The target is the cobalamin biosynthesis protein CbiX from Nitrosomonadales, or a domain of it: MASAIILFAHGARDPEWARPFHGILARLQQILPDTPVMVAYLECVQPTLADAVTQLAEEGTTSITLIPMFLARGGHLKEDLPKRLDLIRQQHPELNFNISPAIGEVDAILQNLADWVYQEHQRNKKPA

The starting design is a 64-residue minibinder: SDLEYLRASLEEMRRAGATPTELNNMAQLIELFAAASPEEQPEVKGWAEDYLRGFWRRIARARQ

Computed backbone of the complex, before any changes:
């Protein structure tokens, strides 16, 4: 089974929007050098989710872990993602898709964010 | 320059048989490096070098 990871992000015209996802990608490469990882976008930037899936399938991928890089589950996740996935599954009936919770729904991630916020607040209470 | 170094590394990846996904990922890291402030460029360079290190490990393993 050839597996791959898609980090699915909103996208924006400013390339700095993509910076955190490429930081994650570089770290994943250290842990999983044999697993392809792509950043794919909902809008504004290529590749789209469909383009990313097509490219990975052409490279031999049979199973995709899709990670929604969203803090909130707004309309994009509730309405748009299921519709896009339905079309992609029709085009790639041979692919297995495993959709994770959005990062904003993951307890361990929320805990790490809270810890960092606490530490940053403590730093501001010290003399510069 | 660091930009010339990173671009040359991308070409070396291509000659070594990098997949389209690997080439795209490295190209995006290079674009982020070029767009980053001087203060942030070392961090993005580090990410690109980490990516290269992982790529070459994959190539080395594939040749066994």
């Amino acid at each position: 089974m050839a597996s791959a990871i898609i980090l699915f992000a909103h996208g924006a015209r400013d390339p700095e929007w993509a910076r955190p996802f490429h930081g994650i990608l570089a770290r994943l490469q250290q842990i999983l050098p044999d697993t392809p990882v792509m950043v794919a976008y909902l809008e504004c930037v290529q590749p789209t989710l469909a383009d990313a899936v097509t490219q990975l399938a052409e490279e031999g991928t049979t199973s995709i872990t899709l990670i929604p890089m969203f803090l909130a589950r707004g309309g994009h996740l509730k309405e748009d993602l299921p519709k896009r996935l339905d079309l992609i599954r029709q085009q790639h009936p041979e692919l297995n898709f495993n959709i994770s919770p959005a990062i904003g729904e993951v307890d361990a991630i929320l805990q790490n964010l809270a810890d960092w916020v606490y530490q940053e607040h403590q730093r501001n209470k010290k003399p510069a | 320059s660091d930009l010339e170094y990173l671009r040359a590394s991308l070409e070396e990846m291509r000659r070594a048989g990098a997949t389209p996904t690997e080439l795209n990922n490295m190209a995006q890291l290079i674009e982020l490096f070029a767009a980053a402030s001087p203060e942030e460029q070392p961090e993005v360079k580090g990410w690109a070098e980490d990516y290269l290190r992982g790529f070459w490990r994959r190539i080395a393993r594939a040749r066994q």

The site follows a target helix from Pro15 to Gln30, continues over the Pro33–Asp34 loop and the strand at Val37 and Met38, and reaches Gln55 and Glu59 on another helix. The binder covers it with helices 2 and 3. Every structure and outcome here is computed, and none is measured. Each variant is made from, and compared with, the best design so far, called the reference.

## Positions 28, 32 and 43

Does the p.Gln28Ala/p.Leu32Met/p.Glu43Leu variant bind less well than the starting design? No, it is predicted to bind about as well, and the reference stays. Alanine gives up a hydrogen bond to target His22, and binder Trp47 leaves target Ala26, while methionine adds packing against target Ala18. Losses and gains may cancel.

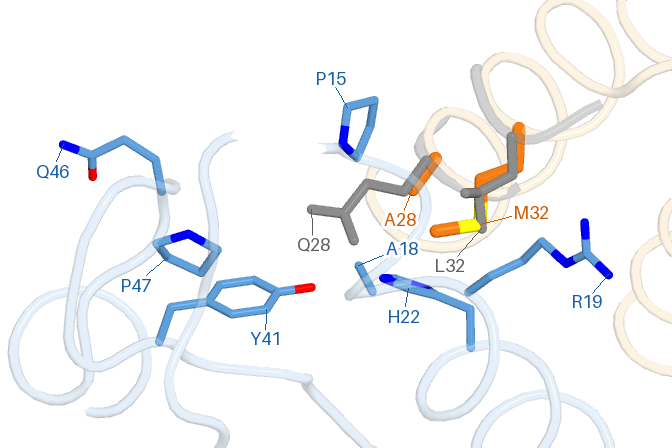
Replacements p.Leu32Met/p.Gln28Ala near target Ala18, Arg19 and His22, with old side chains gray, new ones orange and target residues blue. Only one of the repeated predictions is pictured each time, with dashes for its possible hydrogen bonds; the discussion ignores those that don't recur across predictions.

## Positions 28 and 40

Would p.Gln28Met/p.Glu40Asp compromise the binder's hold? Unlikely; the modelled hold tightens, and this becomes the reference. Methionine rests against target His22 without the former hydrogen bond. The shorter aspartate keeps the salt bridge to target Arg19 but no longer lies close to target Glu16. Reduced repulsion may help, though neither replacement is tested alone.

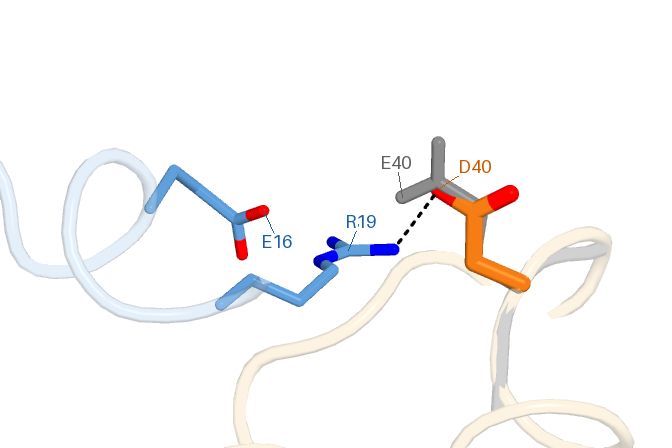
Replacement p.Glu40Asp with target Glu16 and Arg19.

## Positions 50 and 55

Does p.Asp50Glu/p.Phe55Trp improve complementarity? No, predicted binding worsens. Binder residues 50 and 57, both on helix 3, lose their hydrogen bonds with target Gln30, and the bulky tryptophan finds no lasting contact to compensate.

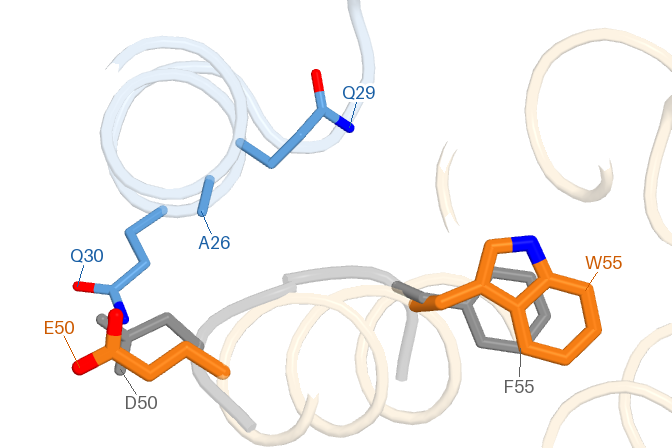
Replacements p.Asp50Glu/p.Phe55Trp with target Ala26, Gln29 and Gln30.

## Positions 47, 50 and 58

Is p.Trp47Tyr/p.Asp50Asn/p.Arg58Trp expected to increase affinity? No; a decrease is expected. Contact with target Ala26 passes from binder position 47 to 50, and the new tryptophan lies on the target loop as arginine did. Binder Asp40 now approaches target Glu16, a possible source of repulsion, but the contacts offer no clear cause.

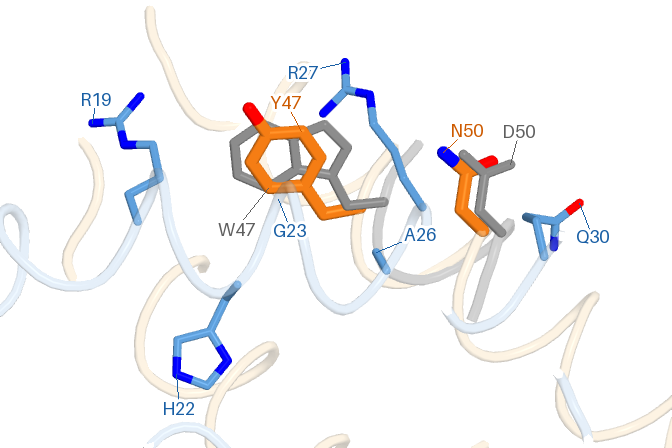
Replacements p.Trp47Tyr/p.Asp50Asn with target Arg19, Gly23, Ala26 and Gln30.

## Positions 51 and 58

Will the target be bound less tightly after p.Tyr51Asp/p.Arg58Lys? Yes, far less tightly, by prediction. The tyrosine lies against target Leu25 and Gln29, whereas aspartate only grazes Gln29. Lysine lets go of target Pro33 and Asp34, and binder Asn25 also slips off Leu25. A small acid probably covers that leucine poorly, though both replacements may contribute.

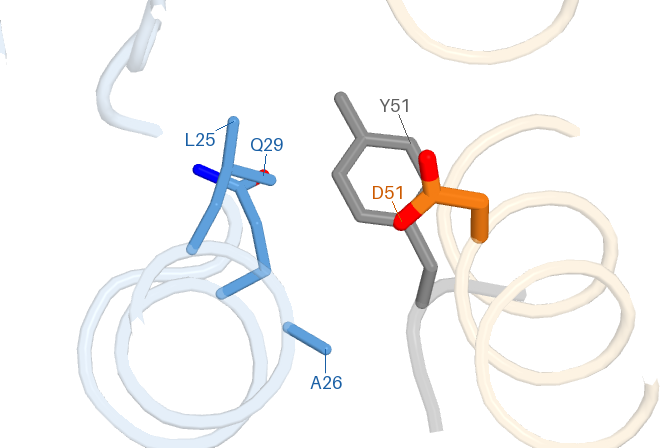
Replacement p.Tyr51Asp with target Leu25, Ala26 and Gln29.

## Positions 29, 51 and 61

Does the p.Leu29Pro/p.Tyr51Arg/p.Arg61Val variant bind less well than the reference? Yes, far less well in the prediction, which cannot place it reliably. The original residues touch target His22, Leu25 and Gln29 and form a salt bridge with Asp34. Proline may distort helix 2, and arginine would bring charge to a nonpolar patch.

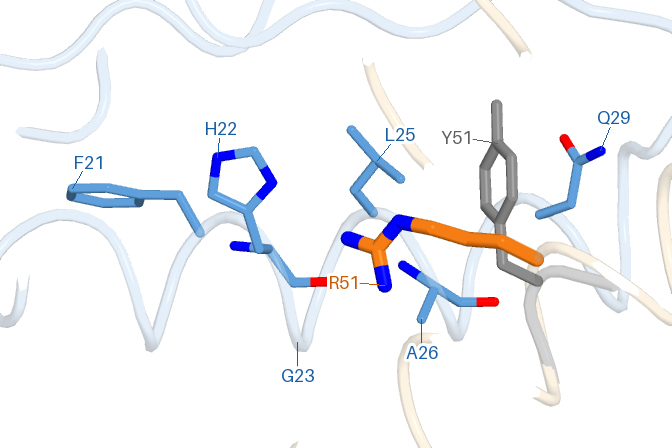
Replacement p.Tyr51Arg, overlaid on the reference pose, with target Leu25, Ala26 and Gln29.

## Positions 20, 21 and 58

Would p.Pro20Met/p.Thr21Ile/p.Arg58Met compromise the hold? Yes, it is expected to loosen. Isoleucine touches more of the target, adding Pro36 and Leu56, but the threonine's hydrogen bonds to target Gln55 and Glu59 vanish. Binder Met20 only brushes Glu59, while Met58 keeps the loop contacts. Polar pairing seems to matter more here than extra packing.

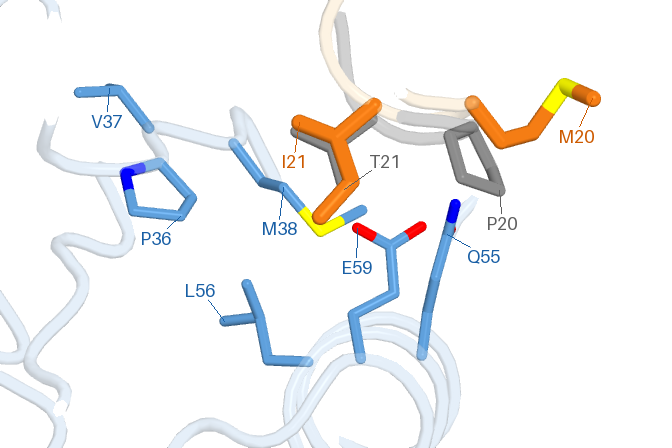
Replacements p.Thr21Ile/p.Pro20Met with target Met38, Gln55 and Glu59.

## Position 47

Does p.Trp47Gln improve complementarity? Yes, computed binding improves, giving a new reference. Tryptophan spans target Arg19, Gly23 and Ala26; glutamine touches only Gly23, and binder Asp50 settles against Ala26. A smaller, polar side chain may let helix 3 seat more comfortably.

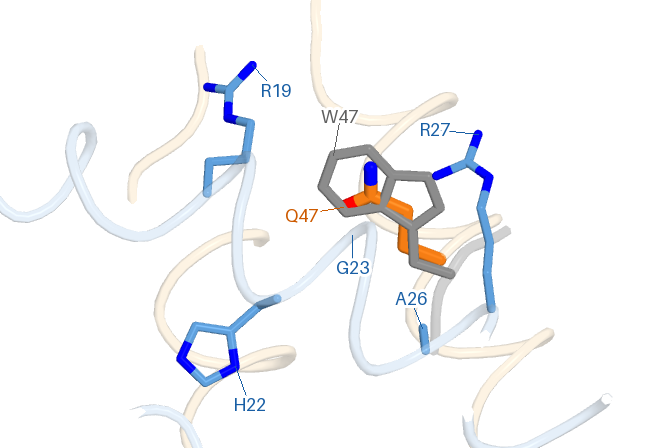
Replacement p.Trp47Gln with target Arg19, Gly23 and Ala26.

## Positions 35, 50 and 58

Is p.Ala35Met/p.Asp50Leu/p.Arg58Leu expected to increase affinity? No; a large decrease is expected. Binder Met35 reaches target Pro15, Leu50 adds target Arg27, and Leu58 stays on the loop. However, position 50 now hydrogen-bonds to target Gln30 only through its backbone. Removing complementary charges near target Arg27 and Asp34 may outweigh the added packing.

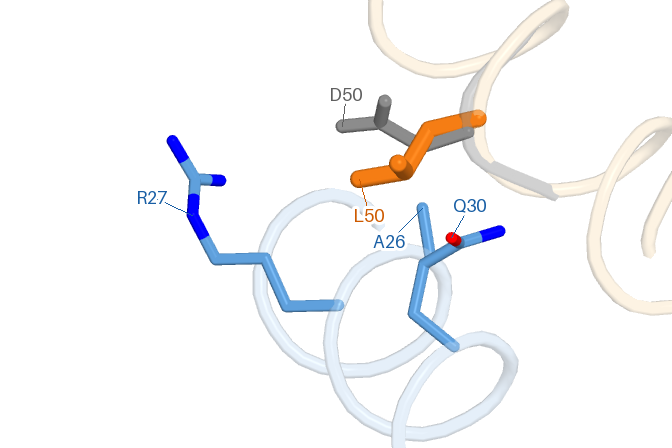
Replacement p.Asp50Leu with target Ala26, Arg27 and Gln30.

## Positions 24, 43 and 47

Will the target be bound less tightly after p.Asn24Leu/p.Glu43Leu/p.Gln47Asp? No, tighter binding is predicted, and all three replacements enter the reference. Aspartate trades contact with target Gly23 for a salt bridge to target Arg27. Both leucines merely skim the target, so the charge pair is a plausible, though unisolated, explanation.

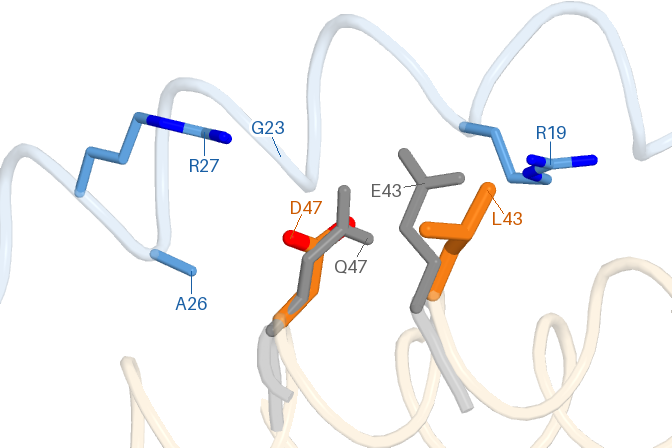
Replacements p.Gln47Asp/p.Glu43Leu with target Arg19, Gly23 and Arg27.

## Positions 25 and 29

Does the p.Asn25Asp/p.Leu29Phe variant bind less well than the reference? Yes, modelled binding is much poorer, with no dependable placement. The asparagine touches target Leu25 and hydrogen-bonds to the backbone of target Val37; aspartate has a similar shape but lacks the amide donor. Phenylalanine may also crowd target His22, where leucine fits.

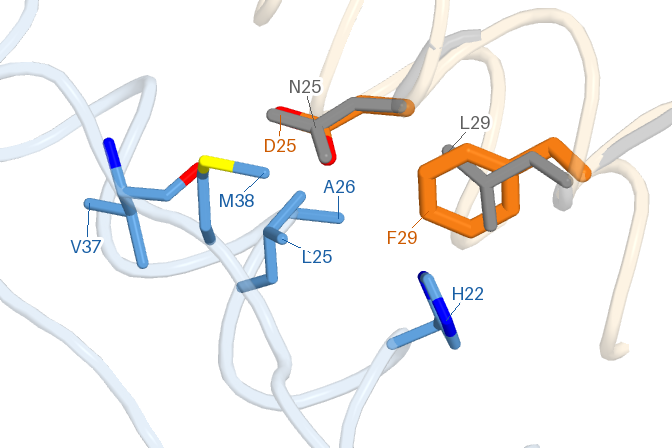
Replacements p.Asn25Asp/p.Leu29Phe, overlaid on the reference pose, with target His22, Leu25 and Val37.

## Positions 22, 50 and 51

Would p.Glu22Thr/p.Asp50Tyr/p.Tyr51Leu compromise the hold? Yes, severely, according to the prediction. Binder position 50 loses its hydrogen bond to target Gln30, and leucine keeps target Ala26 but misses Leu25 and Gln29. Binder position 22 has little contact to lose, so the helix 3 replacements are the likelier cause.

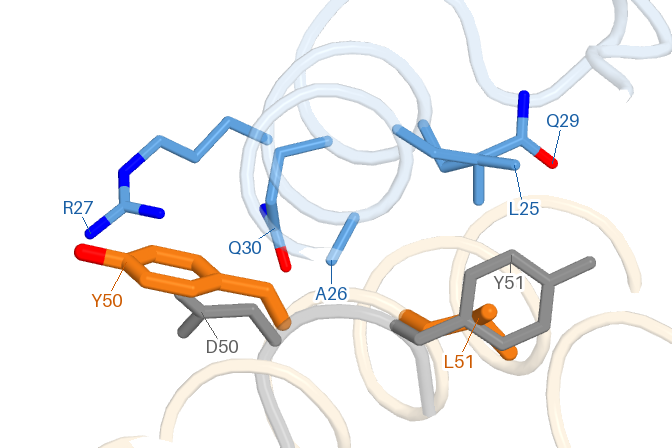
Replacements p.Asp50Tyr/p.Tyr51Leu with target Leu25, Ala26, Gln29 and Gln30.

## Positions 24, 25 and 58

Does p.Leu24Ile/p.Asn25Arg/p.Arg58Asn improve complementarity? No, predicted binding worsens sharply, and the binder's position becomes uncertain. Arginine is probably too long for the spot where asparagine meets the backbone of target Val37. Shortening binder residue 58 may also cost its contact with the target loop.

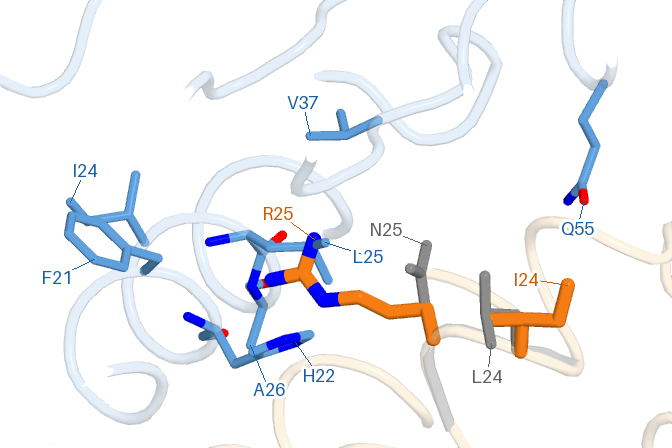
Replacements p.Asn25Arg/p.Leu24Ile, overlaid on the reference pose, with target Leu25, Val37 and Gln55.

## Position 61

Is p.Arg61Tyr expected to increase affinity? No; a decrease is expected. Near the end of helix 3, arginine leans on target Pro33 and forms a salt bridge with target Asp34. Neutral tyrosine does neither, suggesting that this loop favors a long, positive partner.

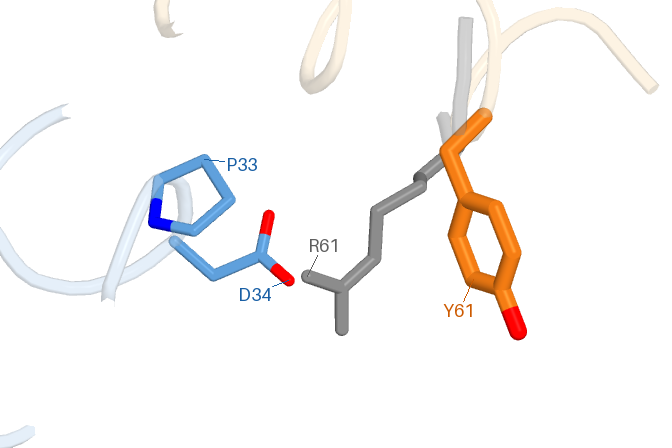
Replacement p.Arg61Tyr with target Pro33 and Asp34.

## Position 51

Will the target be bound less tightly after p.Tyr51Glu? Yes, far weaker binding is computed, and no convincing complex emerges. The ring that covers target Leu25, Ala26 and Gln29 gives way to a carboxylate, which is costly to bury. This lone replacement supports what the earlier aspartate, arginine and leucine variants suggest: the patch suits a broad, uncharged side chain.

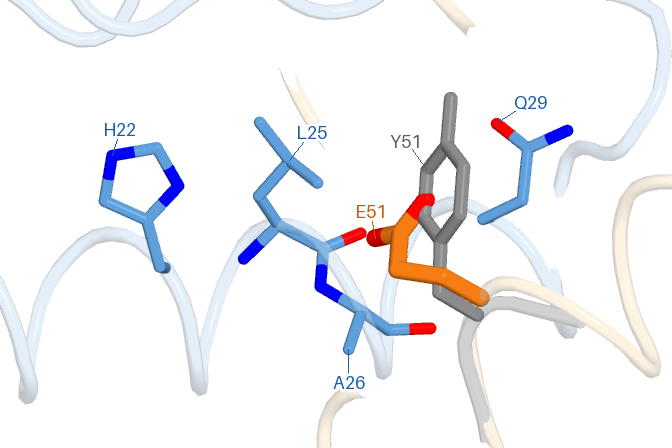
Replacement p.Tyr51Glu, overlaid on the reference pose, with target Leu25, Ala26 and Gln29.

## Position 53

Does the p.Arg53Pro variant bind less well than the reference? Yes, it is predicted to bind far less well. The arginine scarcely reaches target Gln30, yet replacing it costs binder Asp50 its packing against target Ala26 and Gln30, leaving a backbone hydrogen bond. Proline lacks the amide hydrogen a helix relies on, so it probably disturbs helix 3.

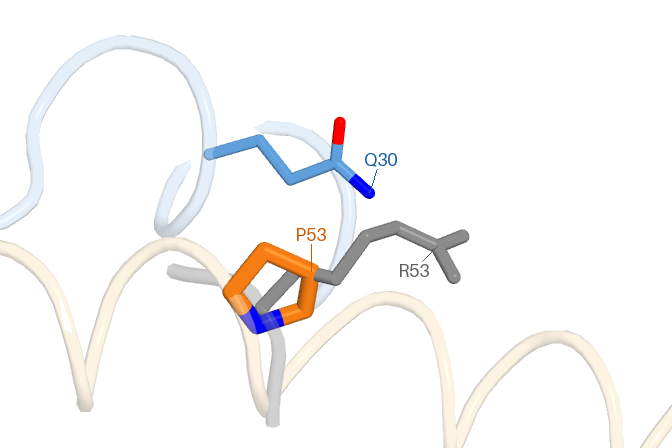
Replacement p.Arg53Pro with target Gln30.

## Position 25

Would p.Asn25Thr compromise the hold? Yes, the modelled hold weakens greatly, and no reliable arrangement is found. Threonine is polar but shorter and branched, and probably cannot reach the backbone of target Val37. Together with the aspartate and arginine variants, this points to a need for both asparagine's length and its amide.

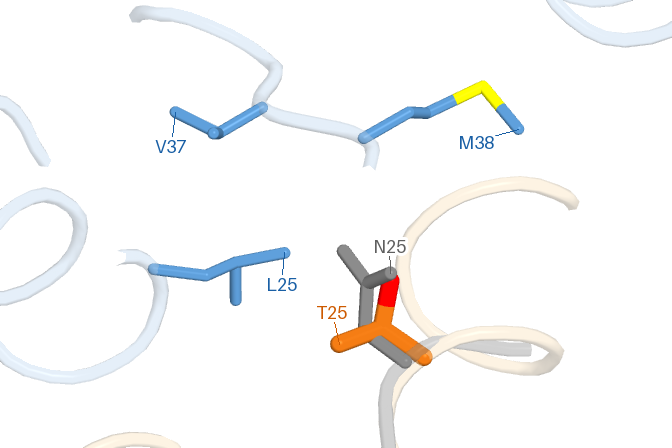
Replacement p.Asn25Thr, overlaid on the reference pose, with target Leu25, Val37 and Met38.

## What this target wants

The best design overall carries p.Asn24Leu/p.Gln28Met/p.Glu40Asp/p.Glu43Leu/p.Trp47Asp and is predicted to bind far better than the start, with a confidently modelled interface: SDLEYLRASLEEMRRAGATPTELLNMAMLIELFAAASPEDQPLVKGDAEDYLRGFWRRIARARQ

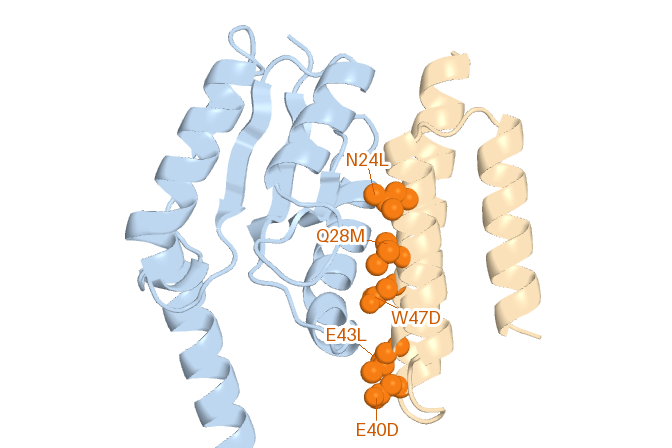
The final complex, with the target pale blue, the binder pale orange and side chains that differ from the start as orange spheres.

The predictions most clearly favor keeping binder Asn25, an amide for the backbone of target Val37, and binder Tyr51, an aromatic ring over target Leu25, Ala26 and Gln29. On helix 2, the favored design also offers Thr21 for hydrogen bonds to target Gln55 and Glu59, and nonpolar Met28, Leu29 and Leu32 around target His22.

Along helix 3, the predictions favor short acids followed by long bases. Binder Asp40, Asp47 and Asp50 meet target Arg19, Arg27 and Gln30 respectively, while binder Arg57, Arg58 and Arg61 line the target's Pro33–Asp34 loop. The same predictions argue against proline within these helices, charge at position 51, and trading hydrogen bonds or salt bridges for hydrophobic bulk.